User: A helix tyrosine stands out at this site on a bacterial nicotinamide-nucleotide amidase, and a nanobody rests against it.

Target: MTSLENQLAKLLQDHGLIIGTVESATGGMIAERLTSVSGASKYFKGGLVTYHNELKIRLCGVRYETLLAYGAVSPQVAEEMAAGGRKALGVDICLSDSGIAGPGGESAGKPVGLFYIGLATPEGVWSRKFIFKGNRGENRGQAVAAALKWAVEHLANG

Starting nanobody: QVQLVESGGGLVQAGGSLRLSCAASGRTSSLSAMGWFRQAPGKEREFVAAILLLVGMTYYADSVKGRFTISRDNAKNTVYLQMNSLKPEDTAVYYCAAADDFDDLTIEEYYDYWGQGTQVTVSS

A model of the two together, with the target as the first chain:
């Protein structure tokens, strides 16, 4: 079975598309997977790791009002990160994450393992919610897999 | 490690003005926000104003909006609180606070560093 990163690399190249990332809780692990494939510069332009909220504002144009209203771990912020990253990086597709990897960091209505993955393309901006049940490393790894799988699904359906 | 030192407090007549200063020292490049809180005798500490250091956006409690202005001088690592049209109810100890990262600028638990406080007394 071909890995998600190899499937995505092929789909991006077949469609002539360039991808970038804006990561928070995944810490650069999406970009690591994308660059683990030889020849990644043909489809991967770069990524941002916006770990502090001010960098989400400065680098991706996430609005403070969105952060205040919904918190960083929210569909709205994940979408703004993806859309802003697509624009800032000058790419066709941008994946983003915002989440609570654990062991702490939960709040009312936002348990450990909660992640929002964002996807921005020329057609639109979307987010998906996941609640993973692992430890910190497992939650981050599952978030990376979910992001890559979604990008594969999106491109394979087109 | 960030240290915050407030100055500029004192006694002033109602209707008057004061300017508070907060000088930051130490590892200040990590800071994203600075703000002011105040505590009147027998009351809980409450939010007054905050500024995002990199982008310069400002936020105010409703009770001071239009009368107080927060500003920054990044070259001096200093923020200021210009307090105009002071009222007796503005009497409090004013604390400078700073945060490496933030969620809600009005919530004191999100601030990592605190000054010693400076007294502002507004007489009628």
């Amino acid at each position: 079975m071909t890995s998600l990163e190899n499937q995505l690399a092929k789909l991006l190249q077949d469609h002539g598309l360039i991808i970038g990332t804006v990561e928070s809780a995944t810490g650069g692990m999406i970009a690591e997977r994308l660059t683990s494939v030889s020849g990644a510069s043909k489809y991967f332009k770069g990524g941002l790791v916006t770990y502090h909220n001010e960098l989400k504002i400065r680098l991706c144009g996430v609005r403070y009002e969105t952060l205040l209203a919904y918190g960083a771990v929210s569909p709205q912020v994940a979408e703004e990160m993806a859309a802003g990253g697509r624009k800032a990086l000058g790419v066709d597709i941008c994946l983003s994450d915002s989440g609570i990897a654990g062991p702490g960091g939960e709040s009312a209505g936002k348990p450990v393992g909660l992640f929002y993955i964002g996807l921005a393309t020329p057609e639109g901006v979307w987010s998906r919610k996941f609640i993973f049940k692992g430890n910190r490393g497992e939650n981050r790894g599952q978030a990376v897999a979910a992001a890559l799988k979604w990008a594969v699904e999106h491109l394979a359906n087109g | 490690q960030v240290q915050l030192v407030e100055s500029g407090g004192g006694l002033v007549q109602a209707g008057g003005s004061l300017r508070l200063s907060c000088a930051a020292s130490g590892r200040t490049s990590s800071l994203s926000a600075m703000g002011w809180f105040r505590q009147a005798p027998g009351k809980e500490r409450e939010f007054v104003a905050a500024i995002l250091l990199l982008v310069g956006m400002t936020y105010y409690a409703d009770s001071v909006k239009g009368r107080f202005t927060i500003s920054r001088d990044n070259a001096k690592n200093t923020v200021y609180l210009q307090m105009n049209s002071l009222k007796p109810e503005d009497t409090a100890v004013y604390y400078c606070a700073a945060a490496d990262d933030f969620d809600d600028l009005t919530i004191e638990e999100y601030y990592d560093y605190w000054g010693q406080g400076t007294q502002v007394t507004v007489s009628s």

How should I read the nanobody's substitutions?

Model: All structures and effects here come from computer prediction, not measurement. Numbering is sequential along each chain. That tyrosine is the target's Tyr64, near its Ile57 and Leu68; His52, Asn53 and Glu54 form a polar patch alongside.

User: The first step is F102K+L105P, in CDR3. What happens?

Model: It ranks lower than the start, our baseline. Phe102 packs against the target's Asn53, Glu54, Ile57 and Tyr64, and Leu105 against Tyr64. The variant cannot be placed confidently; lysine's charge and proline's rigidity may both suit this greasy patch poorly.

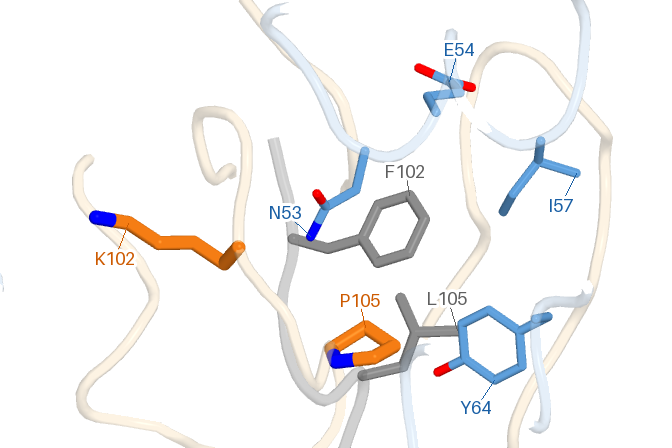
F102K+L105P beside target Asn53, Glu54, Ile57 and Tyr64, with old side chains gray, new ones orange and target residues blue. Throughout, dashed lines are the polar contacts of just the one model drawn; the text goes by what most predictions agree on, which may be fewer bonds.

User: And L52T+F102M?

Model: Predicted binding is weaker, with no reliable pose. Leu52 in CDR2 only grazes the target's Glu54 and Ile57, so losing Phe102's flat ring is the likelier cause, though neither substitution is isolated.

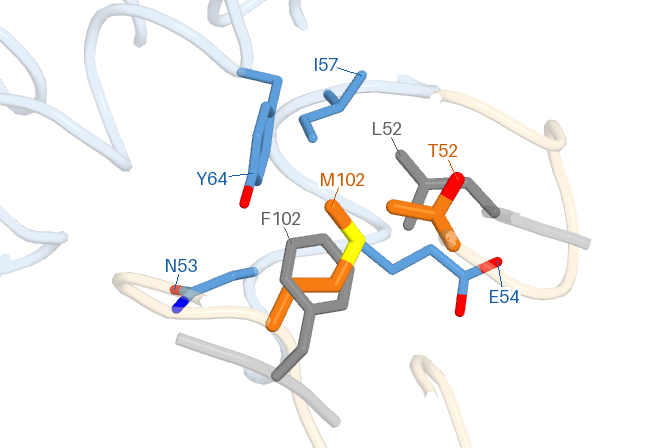
L52T+F102M near target Asn53, Glu54, Ile57 and Tyr64.

User: What about D103E?

Model: It is predicted to be harmless, and the baseline stays. Aspartate and the longer glutamate both just brush the target's Asn53 and Tyr64.

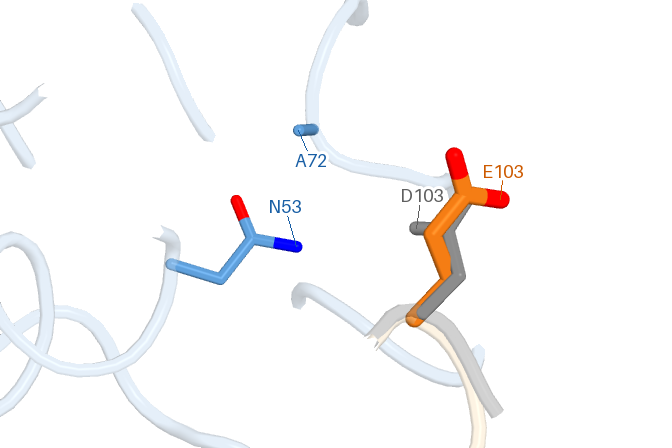
D103E with target Asn53 and Ala72.

User: L105V?

Model: Predicted affinity falls. Leucine packs on the target's Tyr64, whereas valine leaves the pose uncertain. The shorter side chain may reach the ring less well in this setting.

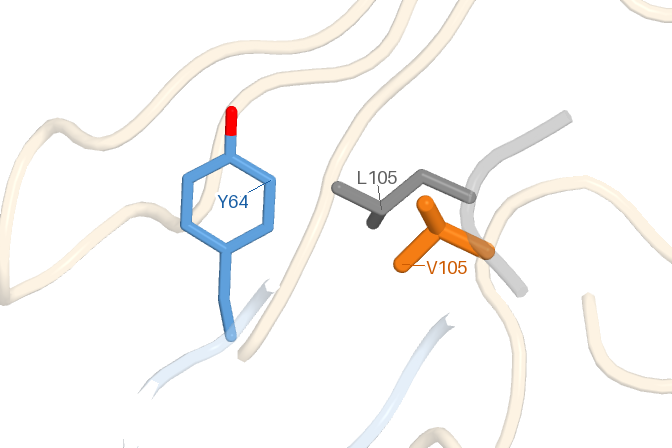
L105V beside target Tyr64.

User: How does L31F+S32G+L52S+L54M fare?

Model: It ranks lower. All four baseline residues, in CDR1 and CDR2, meet the target's Glu54: Leu31 and Leu52 faintly, Ser32 and the Leu54 backbone through hydrogen bonds. Glycine lacks serine's hydroxyl, which may matter, but with no dependable pose the blame cannot be assigned.

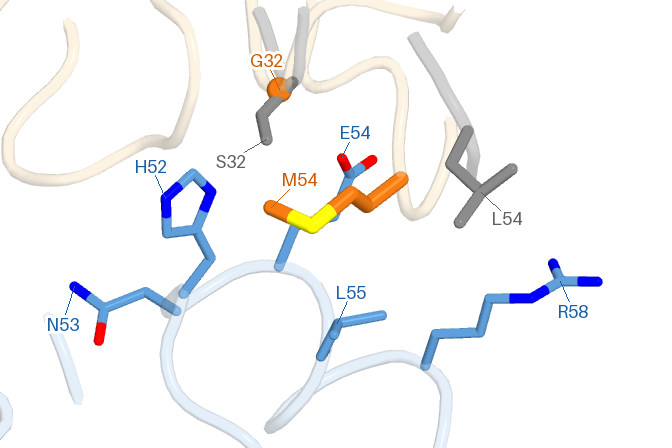
S32G and L54M, overlaid on the earlier pose, with target His52, Glu54 and Arg58.

User: D101V+D103N?

Model: The pair is predicted to weaken binding. Asp101 packs on the target's His52 and hydrogen-bonds to the Asn53 backbone, while Asp103 hardly makes contact. Valine's side chain cannot form that bond, a possible reason the pose becomes unreliable.

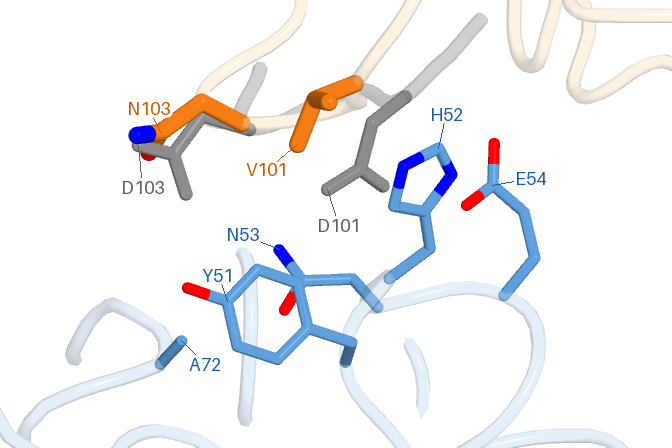
D101V+D103N near target His52, Asn53 and Ala72.

User: D100T+F102I?

Model: Predicted binding is weaker, and placement is uncertain. Asp100 bonds to the target's His52 through its own backbone, which threonine could also do. Branched isoleucine may be a poor stand-in for Phe102's broad ring.

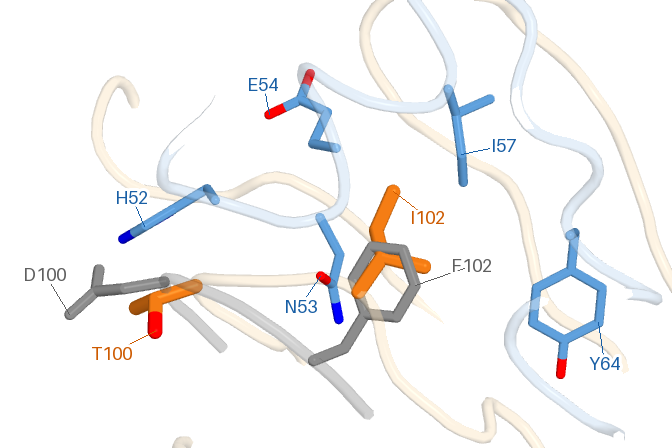
D100T+F102I with target His52, Ile57 and Tyr64.

User: What of S32T+L54I+D101N+L105F?

Model: This is predicted to be harmful, with no trustworthy pose. In the baseline, Ser32 and Leu54 hold the target's Glu54, Asp101 its Asn53, and Leu105 its Tyr64. Even fairly conservative swaps may add up when they disturb several anchors.

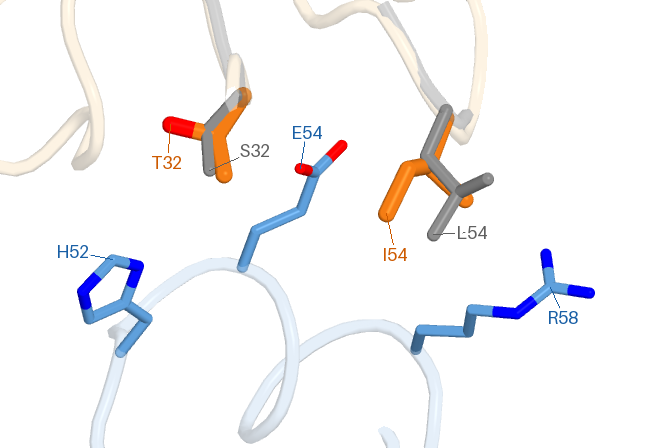
S32T and L54I, overlaid on the earlier pose, with target His52, Glu54 and Arg58.

User: Next, L52M+D103E+L105V+T106S?

Model: It ranks far higher and becomes the baseline. Met52 packs on the target's Ile57 and Tyr64, where leucine made only glancing contacts. Glu103 now reaches the target's loop, packing on Gly71 and hydrogen-bonding to the Ala72 backbone. Val105 keeps the Tyr64 packing and adds a backbone hydrogen bond to it. Position 106 has no steady contact either way, and Phe102 stops packing on Asn53.

Alone, D103E is neutral and L105V ranks lower, so context matters. Flexible methionine may help CDR3 settle differently, but its share is not isolated.

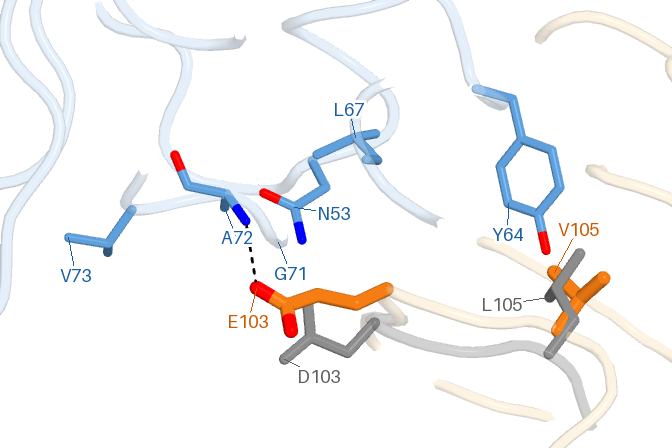
D103E and L105V with target Tyr64, Gly71 and Ala72.

User: And Y110E on top of that?

Model: Predicted affinity rises, so it is kept. Neither residue at this CDR3 position touches the target steadily. Phe102 gains packing against the target's Ile57, suggesting an indirect effect on the loop.

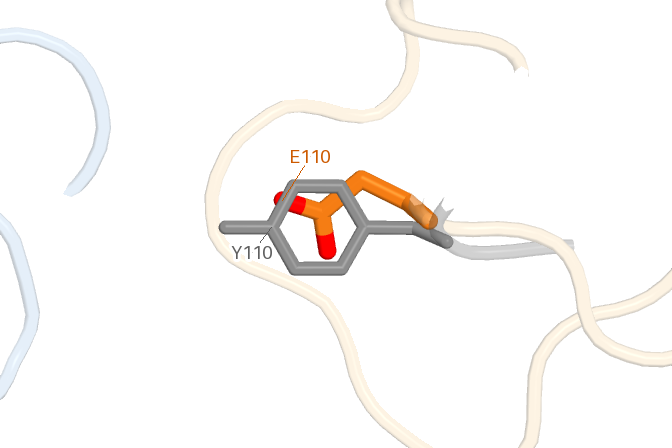
Y110E, with no target residue close enough to draw.

User: D100Y?

Model: It ranks about the same and is not adopted. Both residues hydrogen-bond to the target's His52 through their backbone, which probably explains the tolerance.

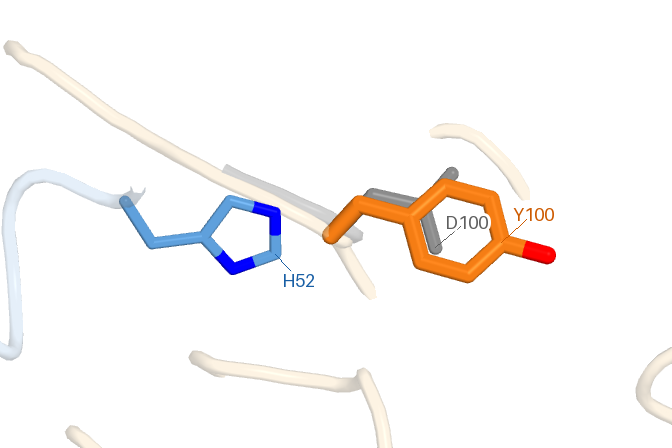
D100Y beside target His52.

User: V55Y, in CDR2?

Model: Predicted binding is much weaker. Val55 packs on the target's Glu54 and Arg58 and bonds to Glu54 through its backbone. Tyrosine merely skims Glu54, and the binder's Leu53 loses its backbone bond there too. The bulky ring probably displaces the loop.

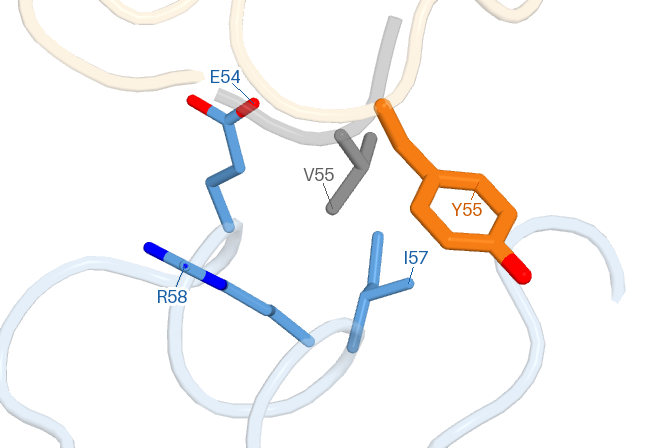
V55Y with target Glu54, Ile57 and Arg58.

User: S30K+L54Q+F102I+D104R?

Model: Predicted affinity falls sharply, and no confident pose emerges. Ser30 scarcely meets the target's His52, but Leu54 packs on its Glu54 and Arg58, Phe102 on Glu54, Ile57 and Tyr64, and Asp104 on Leu68. Lost hydrophobic packing or added positive charge could be responsible.

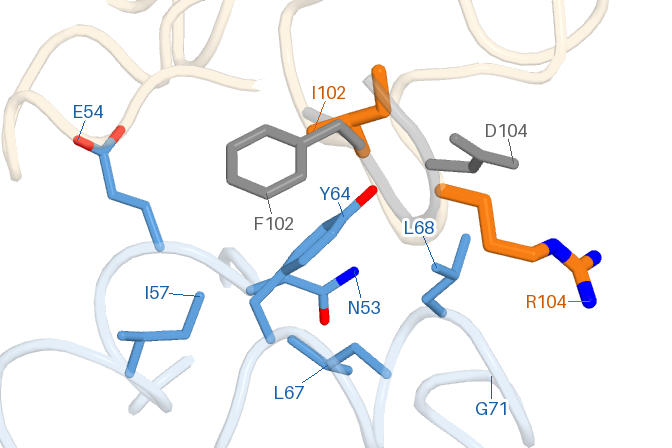
F102I and D104R near target Ile57, Tyr64 and Leu68.

User: A33L+T58A?

Model: The pair is predicted to strengthen binding and joins the baseline. Neither position, in CDR1 and CDR2 respectively, has a steady target contact before or after, so contacts do not explain the gain.

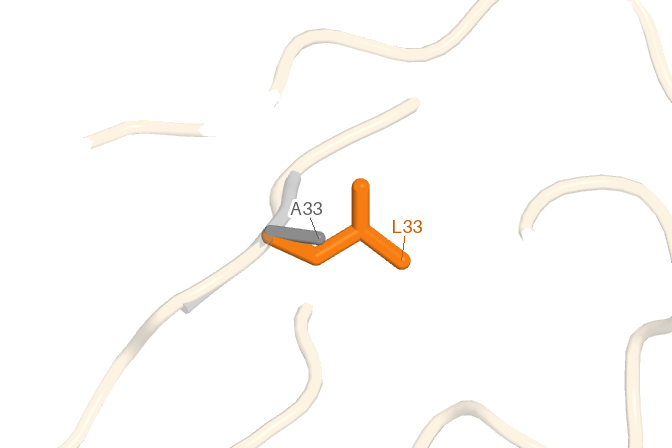
A33L, with no target residue near enough to show.

User: D101Q+E103P?

Model: It ranks far lower, without a reliable pose. Asp101 and Glu103 hydrogen-bond to the target's backbone at Asn53 and Ala72, and Glu103 packs on Leu67 and Gly71. Removing both carboxylates probably loosens these holds, and proline may also bend CDR3.

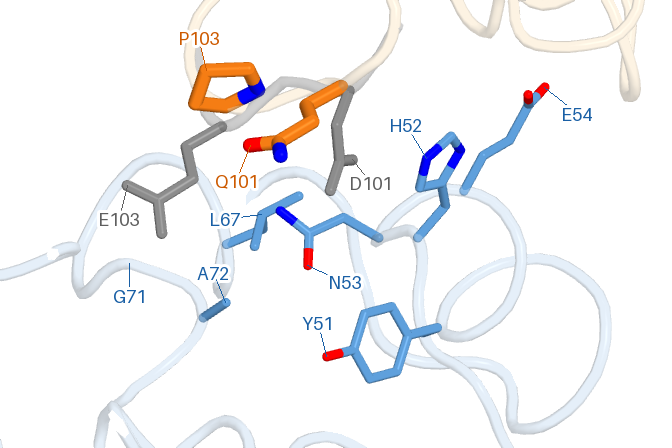
D101Q+E103P, overlaid on the earlier pose, with target Asn53, Leu67 and Ala72.

User: Which design is best overall?

Model: The one carrying A33L+L52M+T58A+D103E+L105V+T106S+Y110E. It ranks far higher than the start, with a confidently predicted interface.

Its sequence: QVQLVESGGGLVQAGGSLRLSCAASGRTSSLSLMGWFRQAPGKEREFVAAIMLLVGMAYYADSVKGRFTISRDNAKNTVYLQMNSLKPEDTAVYYCAAADDFEDVSIEEEYDYWGQGTQVTVSS

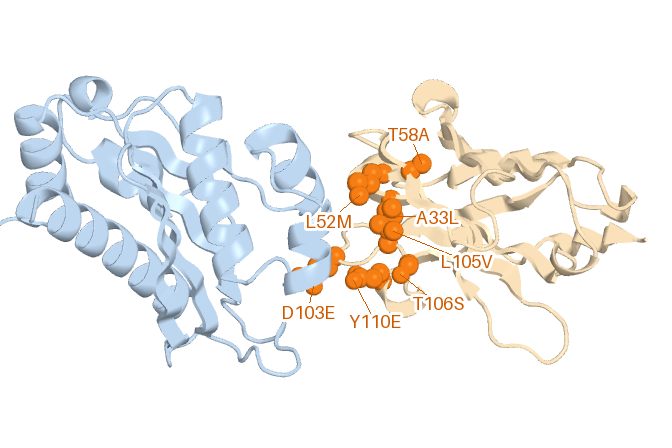
The final complex, with the target pale blue, the binder pale orange and changed side chains as orange spheres.

User: So what does this target want?

Model: The predictions favor hydrophobic cover for the target's Ile57 and Tyr64, supplied by the binder's Phe102 and Met52, with Tyr59 and Val105 also on Tyr64. They favor acidic side chains at binder positions 101 and 103, reaching the target's backbone at Asn53 and Ala72. The target's Glu54 takes backbone hydrogen bonds from binder residues 53 to 55, where aliphatic side chains fit, and its His52 bonds with the binder's Ser32 and the backbone at 100, a position that accepts aspartate or tyrosine.

They disfavor a bulky ring at 55, and valine at 105 without its accompanying substitutions. Replacing Phe102 or Asp101 also looks risky: every variant doing so ranks lower, though each carries other changes.